Minibinder design against the Haemophilus influenzae arginine repressor

Target sequence: MVFSTKGGALAKMLPLYKWGLGGKLGNGEQYFPWIALEDMVNGILFLLDHSKCRGAFNFSAPNPIKQHKFNRTLARILKRPAFTTIPKWLLHFMLGERANLLLESQNVVPEKLLNSGFQFQYSDCKNYLEEILKNK

Starting binder sequence: QITIYHHMLGGFRIFTVRIDLVRERRGWRVRIVVEPDEPDDSAATRRAAAEVRREAEAIVERAIDAWRAAQ

A model of the two together, with the target as the first chain:
Amino acid sequence: MVFSTKGGALAKMLPLYKWGLGGKLGNGEQYFPWIALEDMVNGILFLLDHSKCRGAFNFSAPNPIKQHKFNRTLARILKRPAFTTIPKWLLHFMLGERANLLLESQNVVPEKLLNSGFQFQYSDCKNYLEEILKNK
Amino acid sequence: QITIYHHMLGGFRIFTVRIDLVRERRGWRVRIVVEPDEPDDSAATRRAAAEVRREAEAIVERAIDAWRAAQ
Repeated sequence: MVFSTKGGALAKMLPLYKWGLGGKLGNGEQYFPWIALEDMVNGILFLLDHSKCRGAFNFSAPNPIKQHKFNRTLARILKRPAFTTIPKWLLHFMLGERANLLLESQNVVPEKLLNSGFQFQYSDCKNYLEEILKNK
Repeated sequence: QITIYHHMLGGFRIFTVRIDLVRERRGWRVRIVVEPDEPDDSAATRRAAAEVRREAEAIVERAIDAWRAAQ
């Protein structure tokens, strides 16, 4: 998921957290795959500049974050409560099979992109969120 | 050819976005395919897919513009 304050997944989630409605999904131990917008753009640019980079690449930051850590970090930065806990059975009741996308641990590592020599600007989700959401 | 896979959020749906980049003499040809996580032919899903496509296009255009400026 691409994170930025102007668009992408984070911008769509921010209003929920700003209203104090953030929380854990299930037990919160699942990993959230994420990528900074800056790294998305720069990663594409890197591949365009390097003629040896061919084939399929997964674009995700090298250090996925557990959902409960994402929740706590975002709630702390926004200074809002985020104590909602949505159990797995309620997510499945509400969303059906789509709940699996929120509950499955997606510990995705961009091996081919890293092995190509690309250096991520933002590899740590906590630090990135603190930087882009400063004074929010 | 370079192929990039990424997931994007649109209207409470997750989309798989495939970006194909093919080198041409003076630039890059871009093909973007946006598929929802579950098949759905609703108007709401088509609108969400269009939004996701525009977001993906903007990201790719920023990268290509930066590449072009550096040539």

The binder's first strand pairs with the arginine repressor through backbone hydrogen bonds to target Gly55, Phe57 and Phe59. Its helix lies against a largely hydrophobic target surface formed by Leu37, Met40, Val41, Ile44, Leu45 and Leu48, while its second strand and a loop approach target Glu97, Arg98 and Leu101. All structures and outcomes here come from computed predictions, not from measurement.

The E51Q/E55D mutant, set against the starting design, is predicted to be an equivalent binder. Both glutamates sit on the binder helix and only graze target Lys12, with Glu55 also near target Gly8. Neither new residue holds a steady contact, and the starting design remains the current lead.

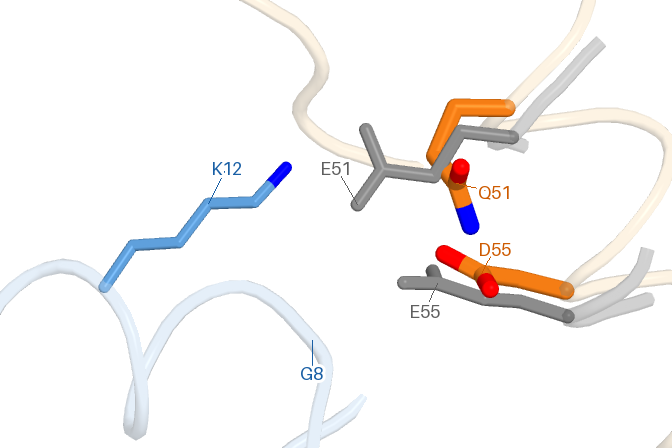
E51Q and E55D beside target Gly8 and Lys12, with old side chains gray, new ones orange and target residues blue. Throughout, dashed lines are the polar contacts of just the one model drawn; only those that persist from model to model count as bonds in the text.

With I14Q/I59Y/R62F in place, the binder is expected to bind about as before. Binder Gln14 still rests on target Leu101. On the helix, Tyr59 trades target Val41 for Ile44, while Phe62 keeps the arginine's contact with Val41. The aromatic rings seem mostly to cover surface already in use, and the replacements are not kept.

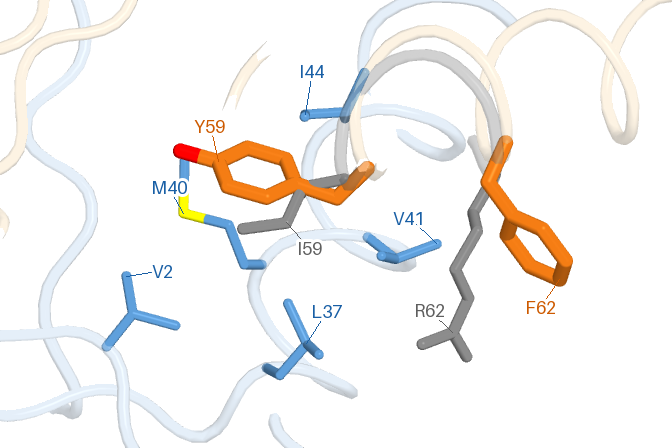
I59Y and R62F with target Leu37, Met40, Val41 and Ile44.

The computed verdict on D37K/E51H/A63L is greatly reduced binding, so the current lead stands. Binder Lys37 forms a salt bridge from its loop to target Glu104, but binder Ile4 loses target Ile44, and binder Leu9 loses target Ala9 and Lys12. Leu63 faces target Val41 and Ile44, as the alanine did, and its bulk may crowd the helix interface, though its effect is not isolated.

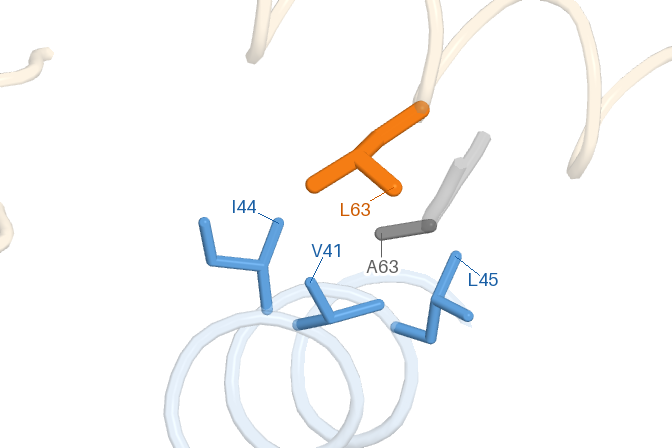
A63L with target Val41, Ile44 and Leu45.

Compared with the current lead, L9K/R13G/I14K is modelled as a similar binder and is set aside. Lys9 leaves target Ala9 and Lys12 for Gln106 and the Glu104 backbone, and binder Lys14 makes a salt bridge to that glutamate. Gly13 removes a positive charge near target Arg98. The improved charge pairing may simply offset the lost contacts.

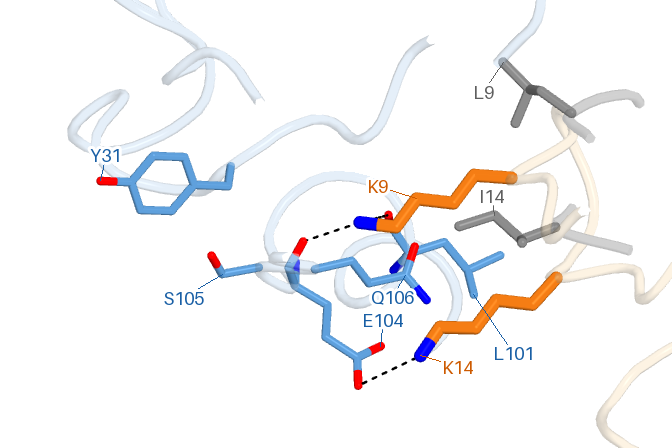
L9K and I14K near target Leu101, Glu104 and Gln106, with the old binder laid onto the new pose.

Once R13F/E51K/R62H is introduced, predicted binding stays about the same. Phe13 packs against target Arg98, which also gains a salt bridge from binder Asp40, and His62 keeps target Val41. Lys51, however, puts a positive charge near target Lys12, possibly cancelling a gain. The current lead is unchanged.

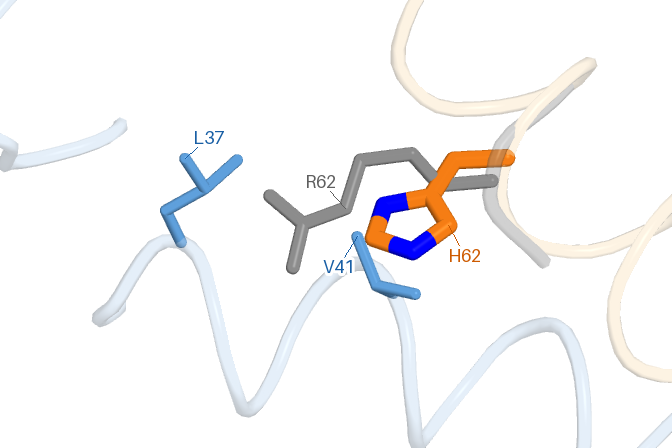
R62H with target Leu37 and Val41.

For I2V/L21F/I64F, the prediction is unchanged binding, and the mutant is dropped. Val2 keeps the first strand against target Leu47 and Phe57. Both new phenylalanines reach target Leu48, but binder Ile59 loses target Val41 and binder Ala66 loses target Leu45, suggesting that packing is only redistributed.

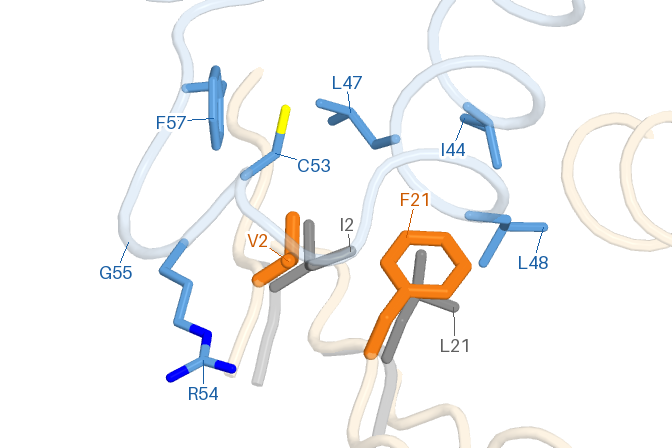
I2V and L21F with target Ile44, Leu47, Leu48 and Phe57.

The H6E/H7P mutant is predicted to be a stronger binder and becomes the current lead. In the first strand, His6 hydrogen-bonds to the backbone of target Val2 and Phe59. Glu6 bonds instead to the Met1 backbone and lies against target Val2, Met40 and Phe59. Pro7 brushes target Met1 and Pro33, and binder Asp40 gains a salt bridge to target Arg98. A carboxylate is a good acceptor for backbone donors and proline restricts the chain, so either replacement could contribute.

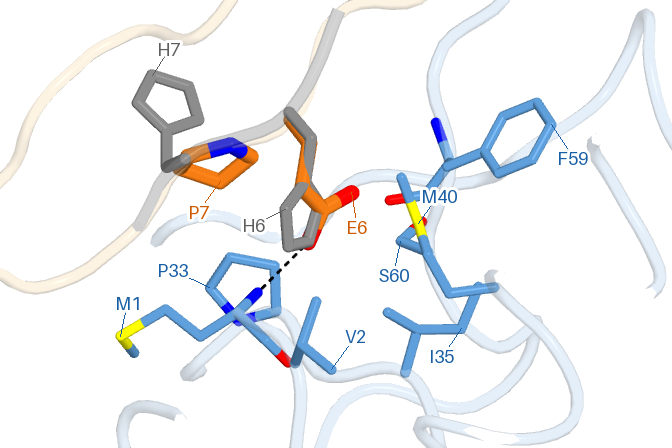
H6E and H7P with target Met1, Val2, Pro33, Met40 and Phe59.

With I2L/G10R/E38I added, the binder is expected to bind more tightly, and all three are carried forward. Leu2 adds target Cys53 to its contacts with Leu47, Arg54 and Phe57. In the loop, Ile38 removes a negative charge beside target Glu97 and packs against Glu97, Arg98 and Leu101, plausibly exchanging repulsion for nonpolar contact. Arg10 leans on target Lys12 despite their like charges, while binder Leu9 and Glu55 lose their bonds to that lysine.

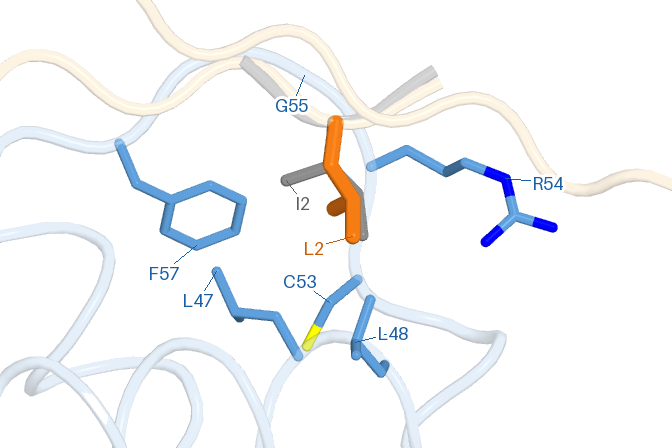
I2L with target Leu47, Cys53, Arg54 and Phe57.

The modelled verdict on E6D/D37N/D40P is reduced binding, and it is not kept. Asp6 retains target Met40 but loses Val2 and the hydrogen bond to Met1, probably because it is a carbon shorter. Asn37 still meets target Leu101, but Pro40 gives up the salt bridge to target Arg98, another possible cost.

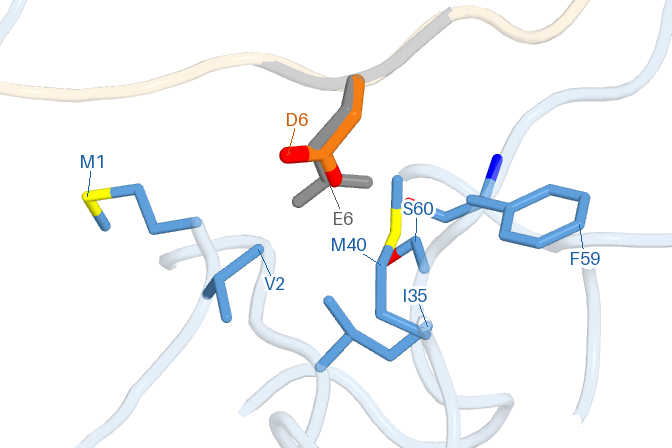
E6D with target Met1, Val2 and Met40.

Set against the current lead, L9M/R13F/A66D is a stronger binder by prediction and takes its place. Met9 stays on target Met1, and Asp66 on target Leu45. Phe13 keeps the packing against target Arg98 without the arginine's like charge. Elsewhere, binder Arg10 gains target Gly8 and binder Ile14 gains target Leu102. Relief of repulsion may help, although R13F brings no net gain in its earlier combination.

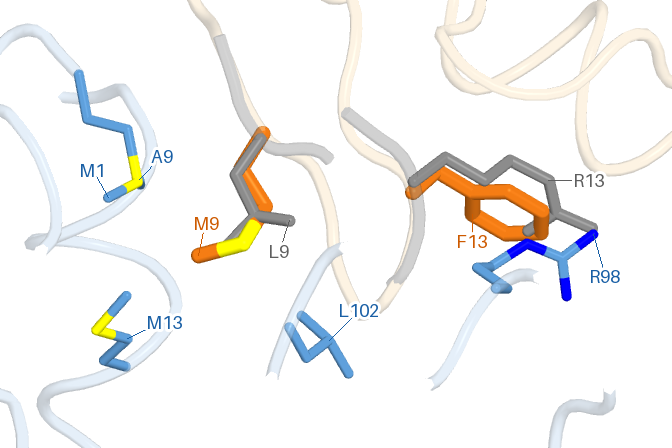
L9M and R13F with target Met1, Arg98 and Leu102.

Once L2I/E6Q/I38P is introduced, the binder is predicted to bind far more loosely, so the current lead stays. Ile2 loses target Cys53, Gln6 loses target Phe59 and the Met1 hydrogen bond, and Pro38 loses target Leu101. Glutamine matches glutamate in length, which hints that charge matters at position 6, but any of these losses could contribute.

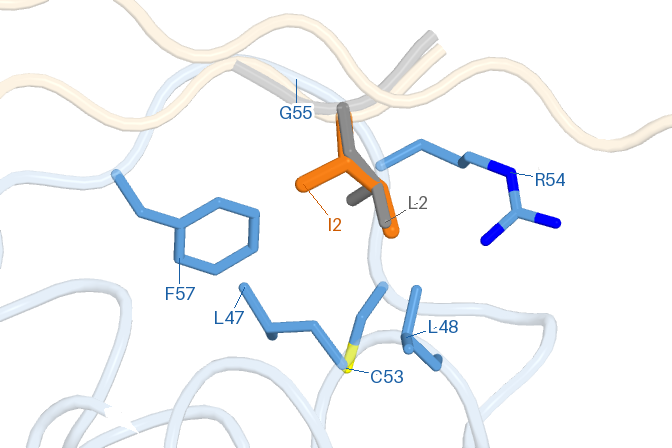
L2I with target Leu47, Cys53, Arg54 and Phe57.

The prediction for E6S/L21V is reduced binding, and the mutant is discarded. Ser6 touches only target Met40, giving up Val2, Phe59 and the bond to Met1. Binder position 21, in the second strand, makes little contact either way, so the short serine is the likelier cause.

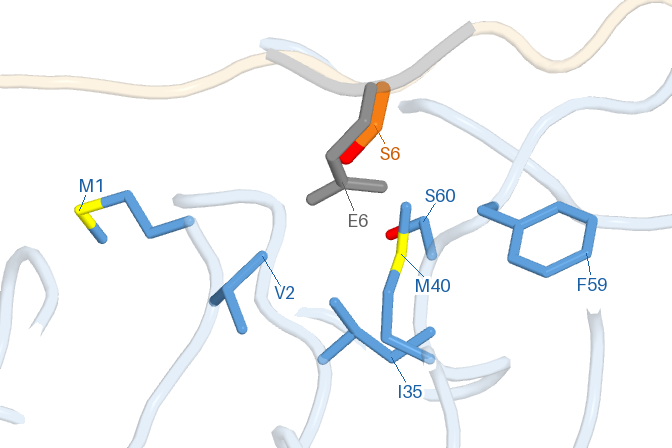
E6S with target Met1, Val2, Met40 and Phe59.

The M9S/F12N mutant is modelled as a weaker binder than the current lead and is not retained. Ser9 still meets target Met1. In the loop, Phe12 lies against target Leu95 and Leu102, whereas Asn12 merely skims target Arg98. A small polar amide is presumably a poor partner for those leucines.

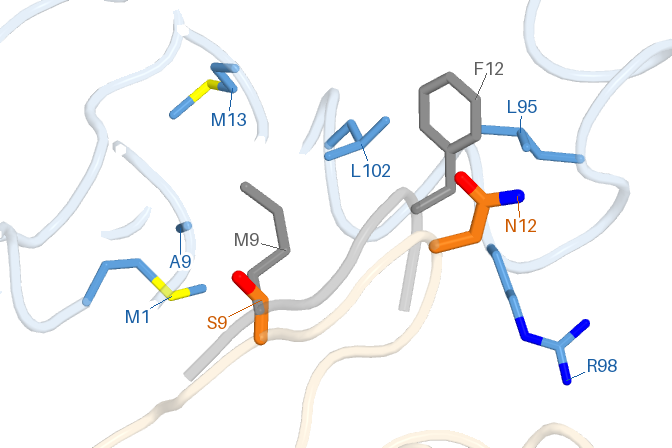
M9S and F12N with target Met1, Leu95, Arg98 and Leu102.

With Q1D/T3I/I38D in place, expected binding is much as before, and the current lead stands. Asp1 and Ile3 preserve the strand pairing, which uses backbone atoms. Asp38 loses the isoleucine's packing and binder Asp40 loses its salt bridge, while binder Met9 gains target Met13 and Leu102 and binder Phe12 gains target Leu25. These gains may compensate, and Ile38 appears not to be essential.

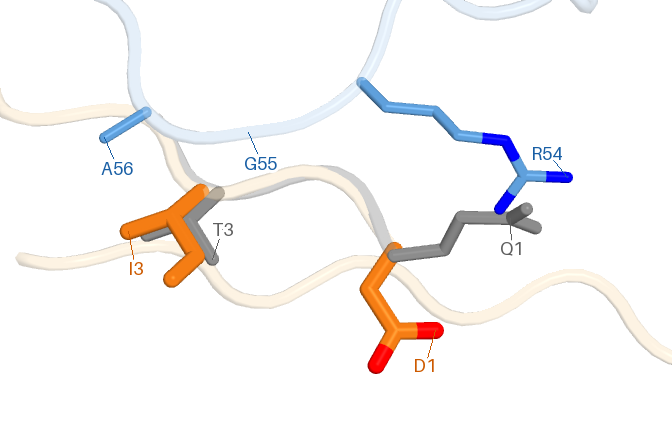
Q1D and T3I with target Arg54, Gly55 and Ala56.

The computed verdict on I14T/E51L/A63V is unchanged binding, so it is left behind. Thr14 largely withdraws from target Leu101 and Leu102, and Leu51 has no lasting contact. Val63 adds target Val41 and Leu45 to Ile44, while binder Trp67 loses Leu45. A modest increase in size at position 63 seems tolerable.

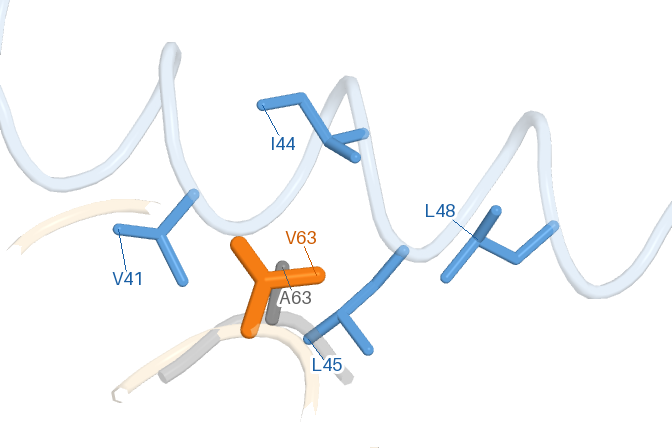
A63V with target Val41, Ile44, Leu45 and Leu48.

Against the current lead, Q1R/F12L/I64V is predicted to be a far weaker binder and is dropped. Arg1 keeps the backbone bond to target Gly55, and Val64, like the isoleucine, hardly reaches target Leu48. Leu12 holds target Leu95 but loses Leu102, suggesting that the broader ring is needed to span both. That loss alone does not clearly explain so large a fall.

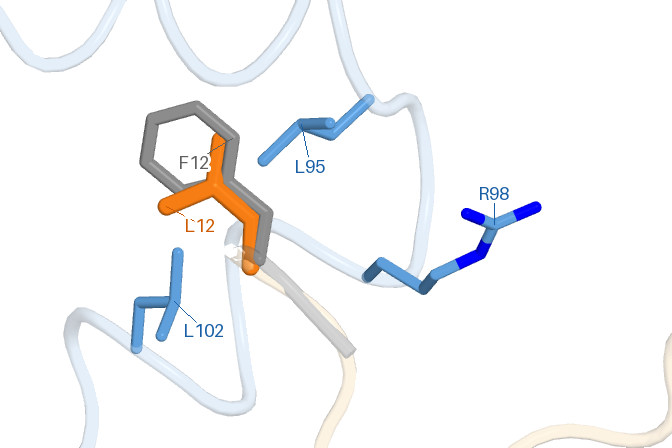
F12L with target Leu95, Arg98 and Leu102.

Once Y5I/W28I is introduced, the binder is expected to bind as before, and neither replacement is kept. Ile5 loses target Ala56 but maintains the backbone bonds to Phe57 and Phe59. In the third strand, Ile28 still meets target Leu48, now joined by binder Leu21 and Arg23, which may make up for the smaller side chain.

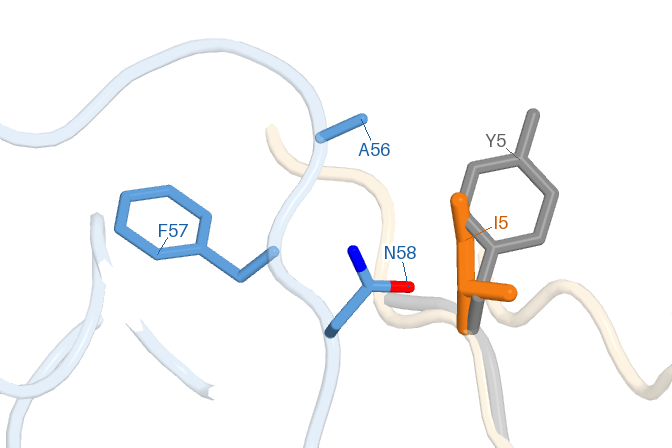
Y5I with target Ala56, Phe57 and Asn58.

The best design overall combines H6E/H7P, I2L/G10R/E38I and L9M/R13F/A66D. It is predicted to bind far better than the starting design, with a confidently modelled interface.

Final binder sequence: QLTIYEPMMRGFFIFTVRIDLVRERRGWRVRIVVEPDIPDDSAATRRAAAEVRREAEAIVERAIDDWRAAQ

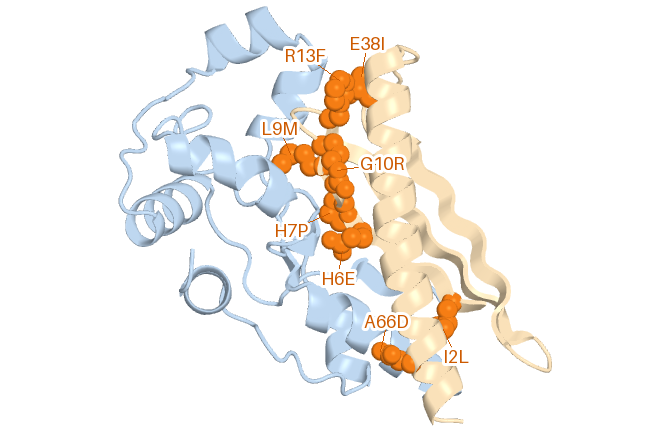
The whole final complex, with the target pale blue, the binder pale orange and side chains that differ from the start as orange spheres.

The predictions favor a binder whose first strand pairs with target Gly55, Phe57 and Phe59 through the backbone of positions 1, 3 and 5, where side chains have some freedom. Since every mutant combines replacements, preferences at single positions are inferences. The best supported are glutamate at binder position 6, reaching the target Met1 backbone, and phenylalanine at 12, spanning target Leu95 and Leu102. The favored design also has aliphatic Leu2 and Ile4 against target Leu47, Pro7 and Met9 by target Met1, and nonpolar Phe13, Ile14 and Ile38 with acidic Asp40 around target Arg98 and Leu101. On the binder helix, Ile59, a small residue at 63 and Trp67 cover the hydrophobic surface from target Leu37 to Leu48.

The predictions disfavor combinations that shorten or neutralize binder Glu6, remove the ring at 12, or put leucine at 63 together with lysine at 37. Mutants that add aromatic bulk at binder positions 21, 59, 62 or 64 bring no predicted gain.